Nanobody swaps against an Actinomycetes TniQ

The nanobody covered a loop-rich face of the TniQ protein from Actinomycetes, where acidic side chains lay among aromatic and aliphatic ones. All structures and outcomes here were computed, and none came from a binding experiment.

Target sequence: MGSHFQTVVDLDATPADAPSLAARGLAWLVAEGIVRAERTDCVLGAPLGHPPGPLWTKAVRHRDWEPHDGLNIETGPTVFHGGQGDAMYAACPHCAAHVDLYTDEWEEVEGAWEPFEKAIGTWCDTGRAAVACPRCGRAGDLAAWNWESDHYAFGHLGFEFWDWPEFGTGFLEGLARALGGHRTVLVAGKL

Starting nanobody, the first running best: QVQLQESGGGLVQPGGSLRLSCAASGFTITRSPMNWVRQAPEKGLEWVSAILKSPFMIYYKDSVKGRFTVSRDNAKNTLYLQMNSLKPEDAAQYYCAKAEGKFILDFDYRGQGTQVTVSS

This is the structural model for those sequences.
């Protein structure tokens, strides 16, 4: 029913360098034949994106199907997400303690989401936010918290592919190299 | 316990408008991805739109973009679908839906639905 997506998030991109890194990543993807330079109505959540190129198979682990949907590139402070569902917890970047957001029965833990929601609002407005860990007391940058199954990532640059087969590790490493060896994370989900 | 109840369906002429409501209980609607889906006779369930965790992203199926608008009212814990410029192909039973966890193939929760009929 819904659409799958896989987003490669550059964890080291800044507001200042995200546009140039986006251009470098796209140029590499086009040069490899993975996507096309032209923009068409081939993505969900954006007006236009870059459709699959003739060598799209370079990106995928298995040729399970031929993608017809393409790439959207997000720059600027963004909440990258795993689509439907939610994370049951967030883990503190300093002490690794889990802050439970839901019970095992998927009931909201009262008050647990509120600091994160406030921080997410600040992140969207400014590109920076922090949340104090209730266990260790230290403030952790919102972008440094670890979410169950990588359901969220916060960053300034993401390459969002719609309805492509599972990516191969060689492709993920190649894109990271095109971004200057930046750390990346894959945030995948379904709508 | 999660419960969803749709309302607001009816009979309209092509080009008409309807506003669907989805009353939610058992969870905070603004903290869950919510969806509108529909099913026409002899057809499978079709995804129409999603509104993700507040205030992140709203997505629409291409055929309804510009005609349908999803919104929420936090005080009423209610999801809305404003449908304008309705077409005969929009006629269906409409459901609001949410998923639980990471495994969202057919949506874990939805209500009984509300019927939208578009007659020419």
């Amino acid at each position: 029913m819904g659409s799958h997506f896989q987003t490669v998030v550059d964890l080291d991109a800044t507001p200042a360098d995200a546009p140039s890194l986006a251009a470098r990543g796209l140029a590499w993807l086009v040069a490899e034949g993975i996507v096309r330079a032209e923009r068409t109505d081939c993505v969900l959540g954006a007006p236009l994106g870059h459709p699959p190129g003739p060598l799209w198979t370079k990106a995928v682990r298995h040729r399970d199907w031929e993608p017809h949907d393409g790439l959207n590139i997000e720059t600027g402070p963004t909440v990258f997400h795993g689509g439907q569902g939610d994370a049951m917890y967030a883990a503190c970047p300093h002490c690794a303690a889990h802050v439970d957001l839901y019970t095992d029965e998927w009931e909201e833990v009262e008050g647990a989401w509120e600091p994160f929601e406030k921080a997410i609002g600040t992140w969207c407005d400014t590109g920076r936010a922090a949340v104090a860990c209730p266990r260790c007391g230290r403030a952790g940058d919102l972008a440094a918290w670890n979410w169950e199954s990588d359901h969220y990532a916060f960053g300034h640059l993401g390459f969002e592919f719609w309805d492509w087969p599972e990516f191969g590790t060689g492709f993920l490493e190649g894109l990271a190299r095109a971004l200057g060896g930046h750390r990346t994370v894959l945030v995948a989900g379904k709508l | 316990q999660v419960q969803l109840q749709e309302s607001g369906g009816g009979l309209v002429q092509p080009g008409g408008s309807l506003r669907l409501s989805c009353a939610a209980s058992g969870f905070t609607i603004t903290r869950s991805p919510m969806n509108w889906v529909r099913q026409a006779p002899e057809k499978g369930l079709e995804w129409v739109s999603a509104i993700l965790k507040s205030p992140f992203m709203i997505y629409y199926k291409d055929s309804v973009k510009g005609r349908f608008t999803v919104s929420r009212d936090n005080a009423k814990n209610t999801l809305y679908l404003q449908m304008n410029s309705l077409k005969p192909e929009d006629a269906a039973q409409y459901y609001c839906a949410k998923a639980e966890g990471k495994f969202i193939l057919d949506f874990d929760y939805r209500g009984q639905g509300t019927q939208v009929t578009v007659s020419s």

Residues were numbered sequentially along each chain, not by an antibody scheme.

The first mutant combined N to R at position 35, F to L at 56 and I to N at 104. Binder N35 (CDR1) had hydrogen-bonded to target Q84, which I104 (CDR3) also touched, while F56 (CDR2) had no stable partner. Predicted affinity fell sharply, and the swaps were dropped. No reliable binding mode emerged, possibly because the fit around target Q84 was disturbed.

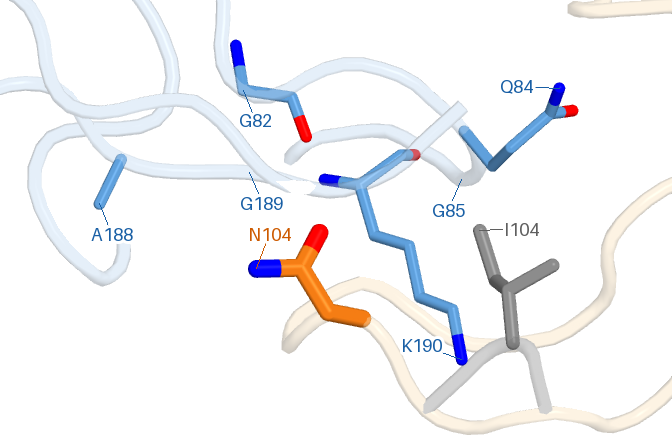
I to N at position 104, laid onto the earlier pose, with the old side chain gray, the new one orange and target residues including Q84 and K190 blue. The close-ups each come from a single predicted structure, whose polar contacts are dashed; the text goes by what most predictions agree on, which may be fewer bonds.

Next came R to K at position 31 (CDR1) and G to M at 101 (CDR3). The arginine had formed salt bridges with target E108 and E117, and the glycine had grazed target G85, D86 and W106. The pair was predicted to be very harmful and was discarded. The binder could not be placed with confidence, so contacts offered no explanation.

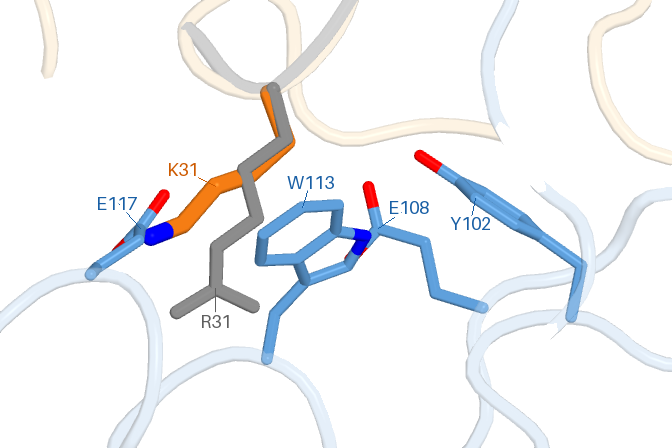
R to K at position 31, laid onto the earlier pose beside target Y102, E108, W113 and E117.

S to F at position 54 replaced a CDR2 serine that had no lasting contact. Predicted affinity rose, and this mutant became the running best. The new ring rested against target I120 and Y152, probably burying nonpolar surface that serine was too small to cover.

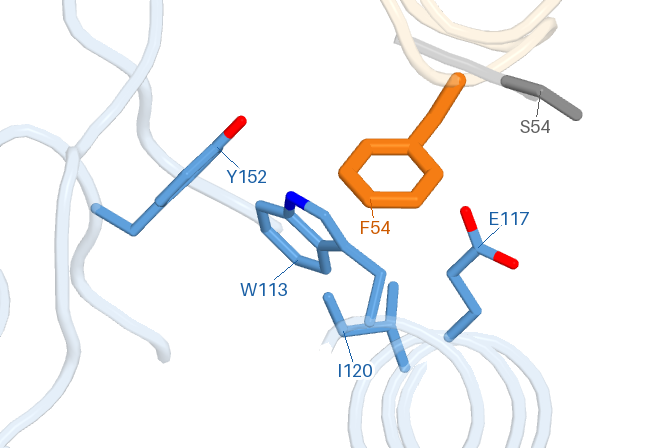
S to F at position 54, with target W113, E117, I120 and Y152.

F to L at position 54 and F to R at 56 changed two CDR2 rings, the first lying on target I120 and Y152, the second now on target V79 and C124. The swaps were predicted to diminish binding and were not kept. Leucine touched target V79 and I120 but missed Y152, and arginine found no steady partner. Either loss of nonpolar contact could have been responsible.

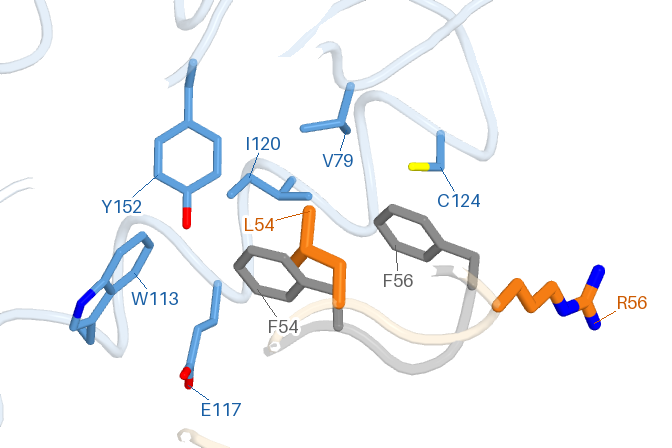
F to L at position 54 and F to R at 56, with target V79, I120, C124 and Y152.

In CDR3, K to I at position 102 accompanied I to Y at 104. The lysine had met target W106 and E148, and the isoleucine target Q84. Predicted affinity held about level, and the running best stood. Binder I102 leaned on target D86 and M88 while binder Y104 made no stable contact, suggesting that the old contacts were dispensable or compensated for.

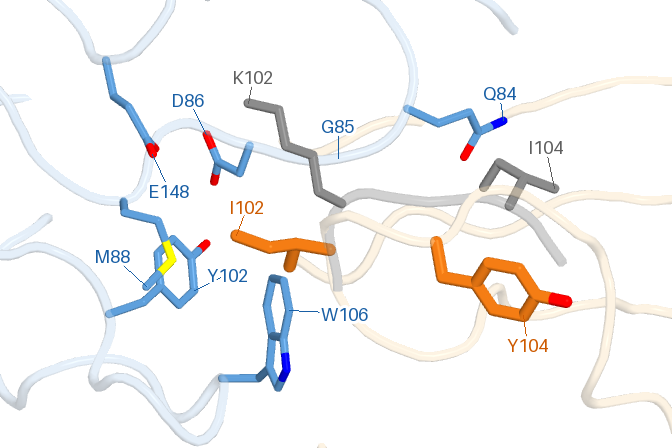
K to I at position 102 and I to Y at 104, with target Q84, D86, M88, W106 and E148.

P to L at position 33 altered a CDR1 proline that sat against target Q84. Predicted affinity fell steeply, so proline stayed. Leucine still touched that glutamine, but the hydrogen bond to it from binder N35 disappeared. The compact, rigid proline may have held the loop in position for that bond.

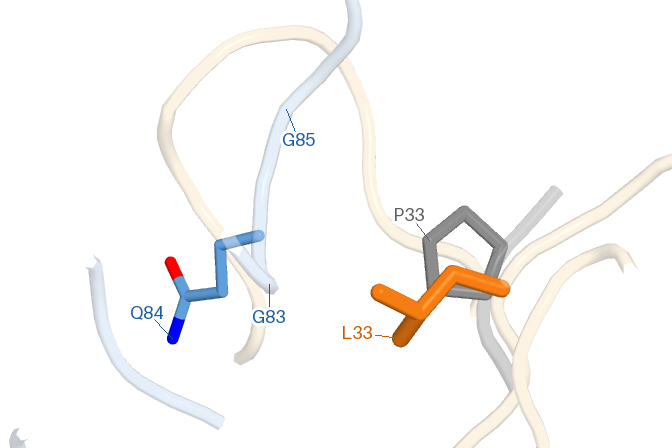
P to L at position 33, with target G83, Q84 and G85.

Another mutant carried R to M at position 31, P to L at 33 and F to Q at 56. The old residues had engaged, respectively, target E108 and E117, Q84, and V79 and C124. This set was predicted to be harmful and was left behind. The binder shifted, placing methionine on target Y102, leucine on Q84 and L191, and glutamine on I120 and C124. Losing the arginine's salt bridges and, again, the binder N35 hydrogen bond may have contributed.

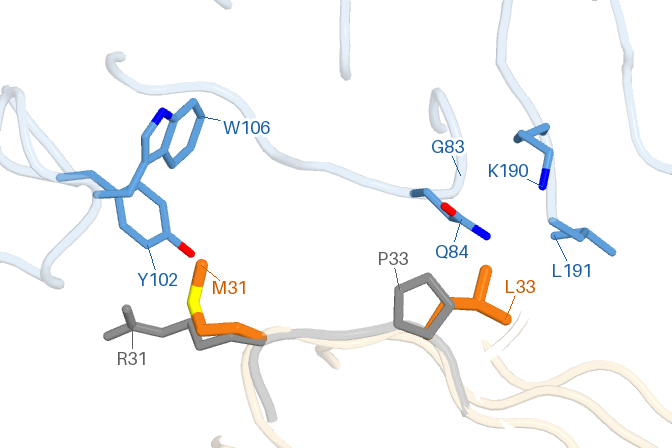
R to M at position 31 and P to L at 33, with the old binder laid onto the new pose near target Q84, Y102 and L191.

P to N at position 33 was joined by L to D at 52 and Y to L at 59, both in CDR2. Proline had touched target Q84, and leucine target H81, G83 and L191. Tyrosine had nestled among target L44, G45, W162 and L191 while hydrogen-bonding to H81. A large fall in predicted affinity ruled the mutant out. No dependable pose remained, and although no swap was isolated, a new charge and a missing ring plausibly suited this largely nonpolar patch poorly.

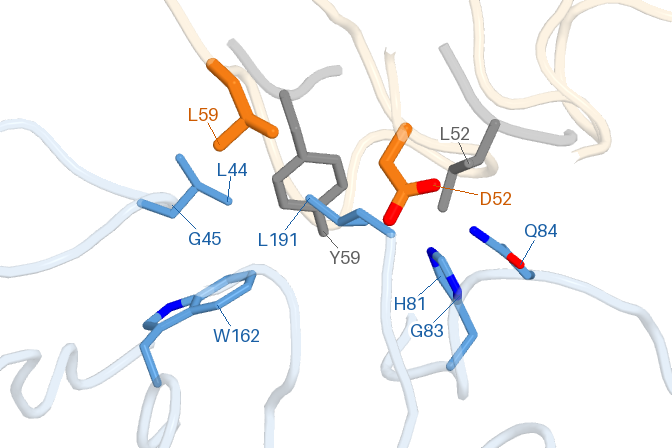
Y to L at position 59 and L to D at 52, with target L44, H81, W162 and L191.

R to W at position 31, Y to V at 59 and K to Y at 102 spanned all three CDRs. Arginine had paired with target E108 and E117, tyrosine had filled the patch around target H81, and lysine had met target W106 and E148. The combination was predicted to diminish binding greatly and was set aside. Its placement was too uncertain to reveal new contacts or a cause.

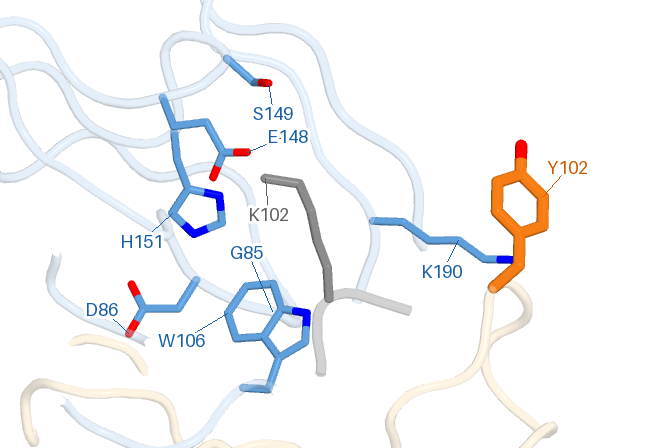
K to Y at position 102, laid onto the earlier pose near target W106, E148 and H151.

F to Q at position 56 came with two CDR3 swaps, G to P at 101 and L to D at 105. Phenylalanine had lain on target V79 and C124, glycine had brushed target G85 and W106, and leucine had no regular partner. Together they were predicted to boost binding, and all entered the running best. Binder P101 formed a backbone-to-backbone hydrogen bond with target D86 and pressed against Y102 and W106. The glutamine only skimmed its site, as the aspartate did target K190. Proline may have stiffened the loop usefully, though its share was not isolated.

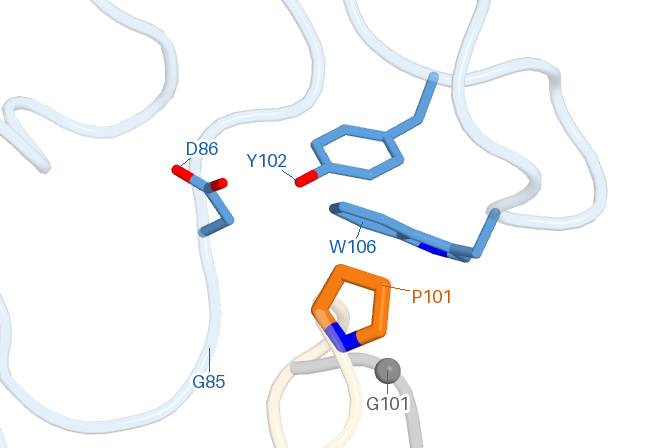
G to P at position 101, with target G85, D86, Y102 and W106.

K to R at position 102 and F to Y at 107 changed CDR3 residues that touched target W106 and M1, respectively. Predicted affinity fell, and neither swap was retained. Arginine kept the tryptophan contact and added a salt bridge to target E148, but tyrosine left the methionine, and binder P101 lost target Y102. Those losses may have outweighed the new charge pair.

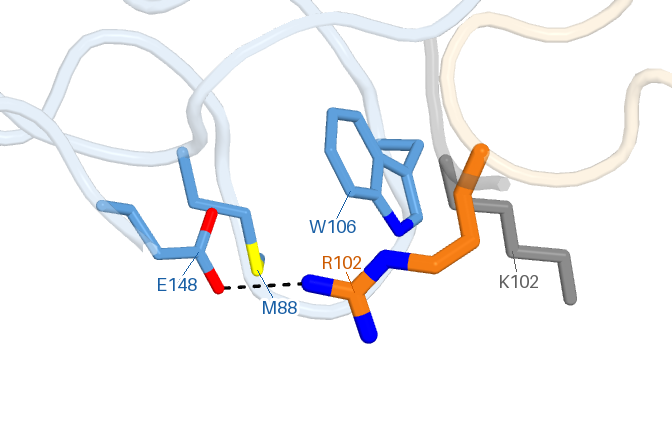
K to R at position 102, with target M88, W106 and E148.

The next mutant had A to G at position 50 (CDR2) and F to H at both 54 and 107. Alanine had grazed target Q84, binder F54 now lay against target W113, E117, I120 and Y152, and binder F107 against target M1. The swaps were predicted to be strongly harmful and were rejected. Binder H54 gained hydrogen bonds to target D86, E117 and Y152 but lost I120, and the other two positions had no steady contact. Polar bonds apparently did not repay the lost nonpolar contacts.

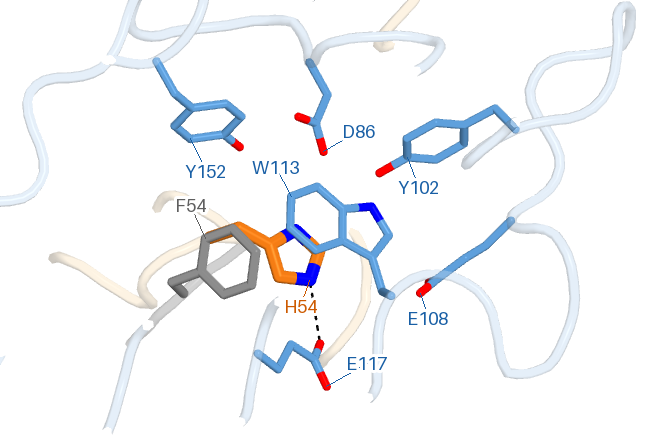
F to H at position 54, with the old binder laid onto the new pose near target D86, W113, E117 and Y152.

A to Y at position 50 was paired with K to E at 102, where the old residues had brushed target Q84 and rested on target W106. Predicted affinity fell, leaving the running best unchanged. Tyrosine reached target L191, glutamate scarcely met the tryptophan, and binder N35 lost its hydrogen bond in a shifted pose. The ring may have been too bulky, or the acid unwelcome near target E148.

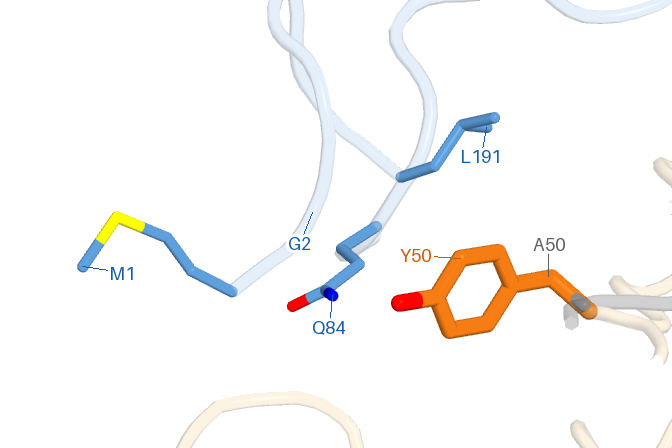
A to Y at position 50, with target M1, G2, Q84 and L191.

K to Q at position 53 replaced a CDR2 lysine that had salt-bridged to target D86 and contacted Y102 and W113. The swap was predicted to be harmless but brought no clear gain, so lysine remained. Glutamine hydrogen-bonded to target D86 and Y152, suggesting that neutral polar contacts could stand in for the charge.

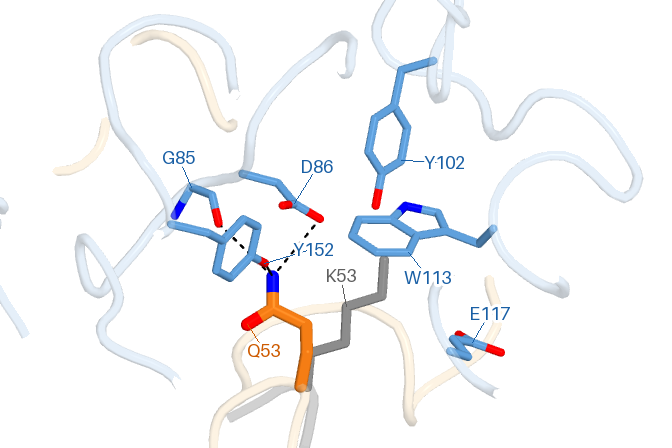
K to Q at position 53, with target D86, Y102, W113 and Y152.

Also in CDR2, A to V at position 50 accompanied P to I at 55. Alanine had only just reached target Q84, and proline had no consistent partner. The pair was predicted to be helpful and joined the running best. Valine settled against target Q84 and isoleucine against target V79, so either or both probably filled spare room.

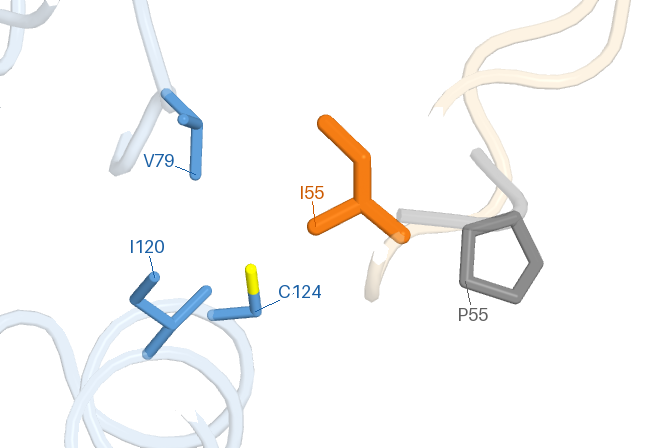
P to I at position 55, with target V79, I120 and C124.

That mutant was the best overall, with a confidently modelled interface and predicted binding far better than the start. Its new residues were V50, F54, I55, Q56, P101 and D105.

Final nanobody: QVQLQESGGGLVQPGGSLRLSCAASGFTITRSPMNWVRQAPEKGLEWVSVILKFIQMIYYKDSVKGRFTVSRDNAKNTLYLQMNSLKPEDAAQYYCAKAEPKFIDDFDYRGQGTQVTVSS

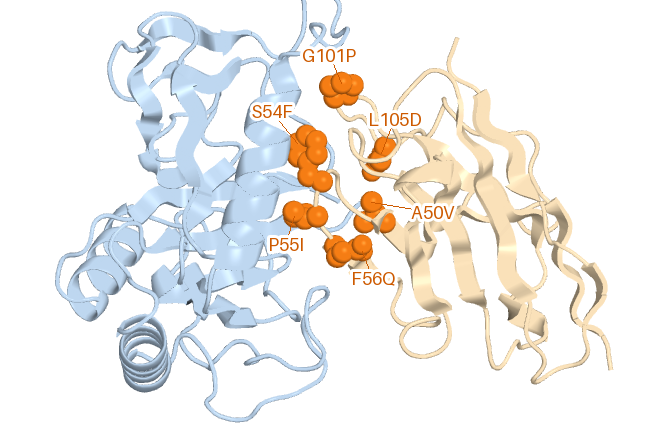
The final complex, with the target pale blue, the binder pale orange and side chains differing from the start as orange spheres.

The predictions favored a nonpolar aromatic ring at binder position 54, against the target helix bearing W113, E117 and I120. This was the only gain traced to a single swap. In combinations, they favored branched aliphatic residues at binder positions 50 and 55, and proline at 101 alongside Q56 and D105, the last finally pairing with target K190. The best designs all kept binder R31 for target E108 and E117, binder P33 and N35 for target Q84, and binder L52 and Y59 for the patch around target H81. Positive charge appeared optional at binder positions 53 and 102. The clearest swap to avoid was leucine at binder position 33. Mutants replacing binder R31, F54, Y59 or F107, or putting glycine or tyrosine at 50, also lost predicted affinity, though always with other swaps present.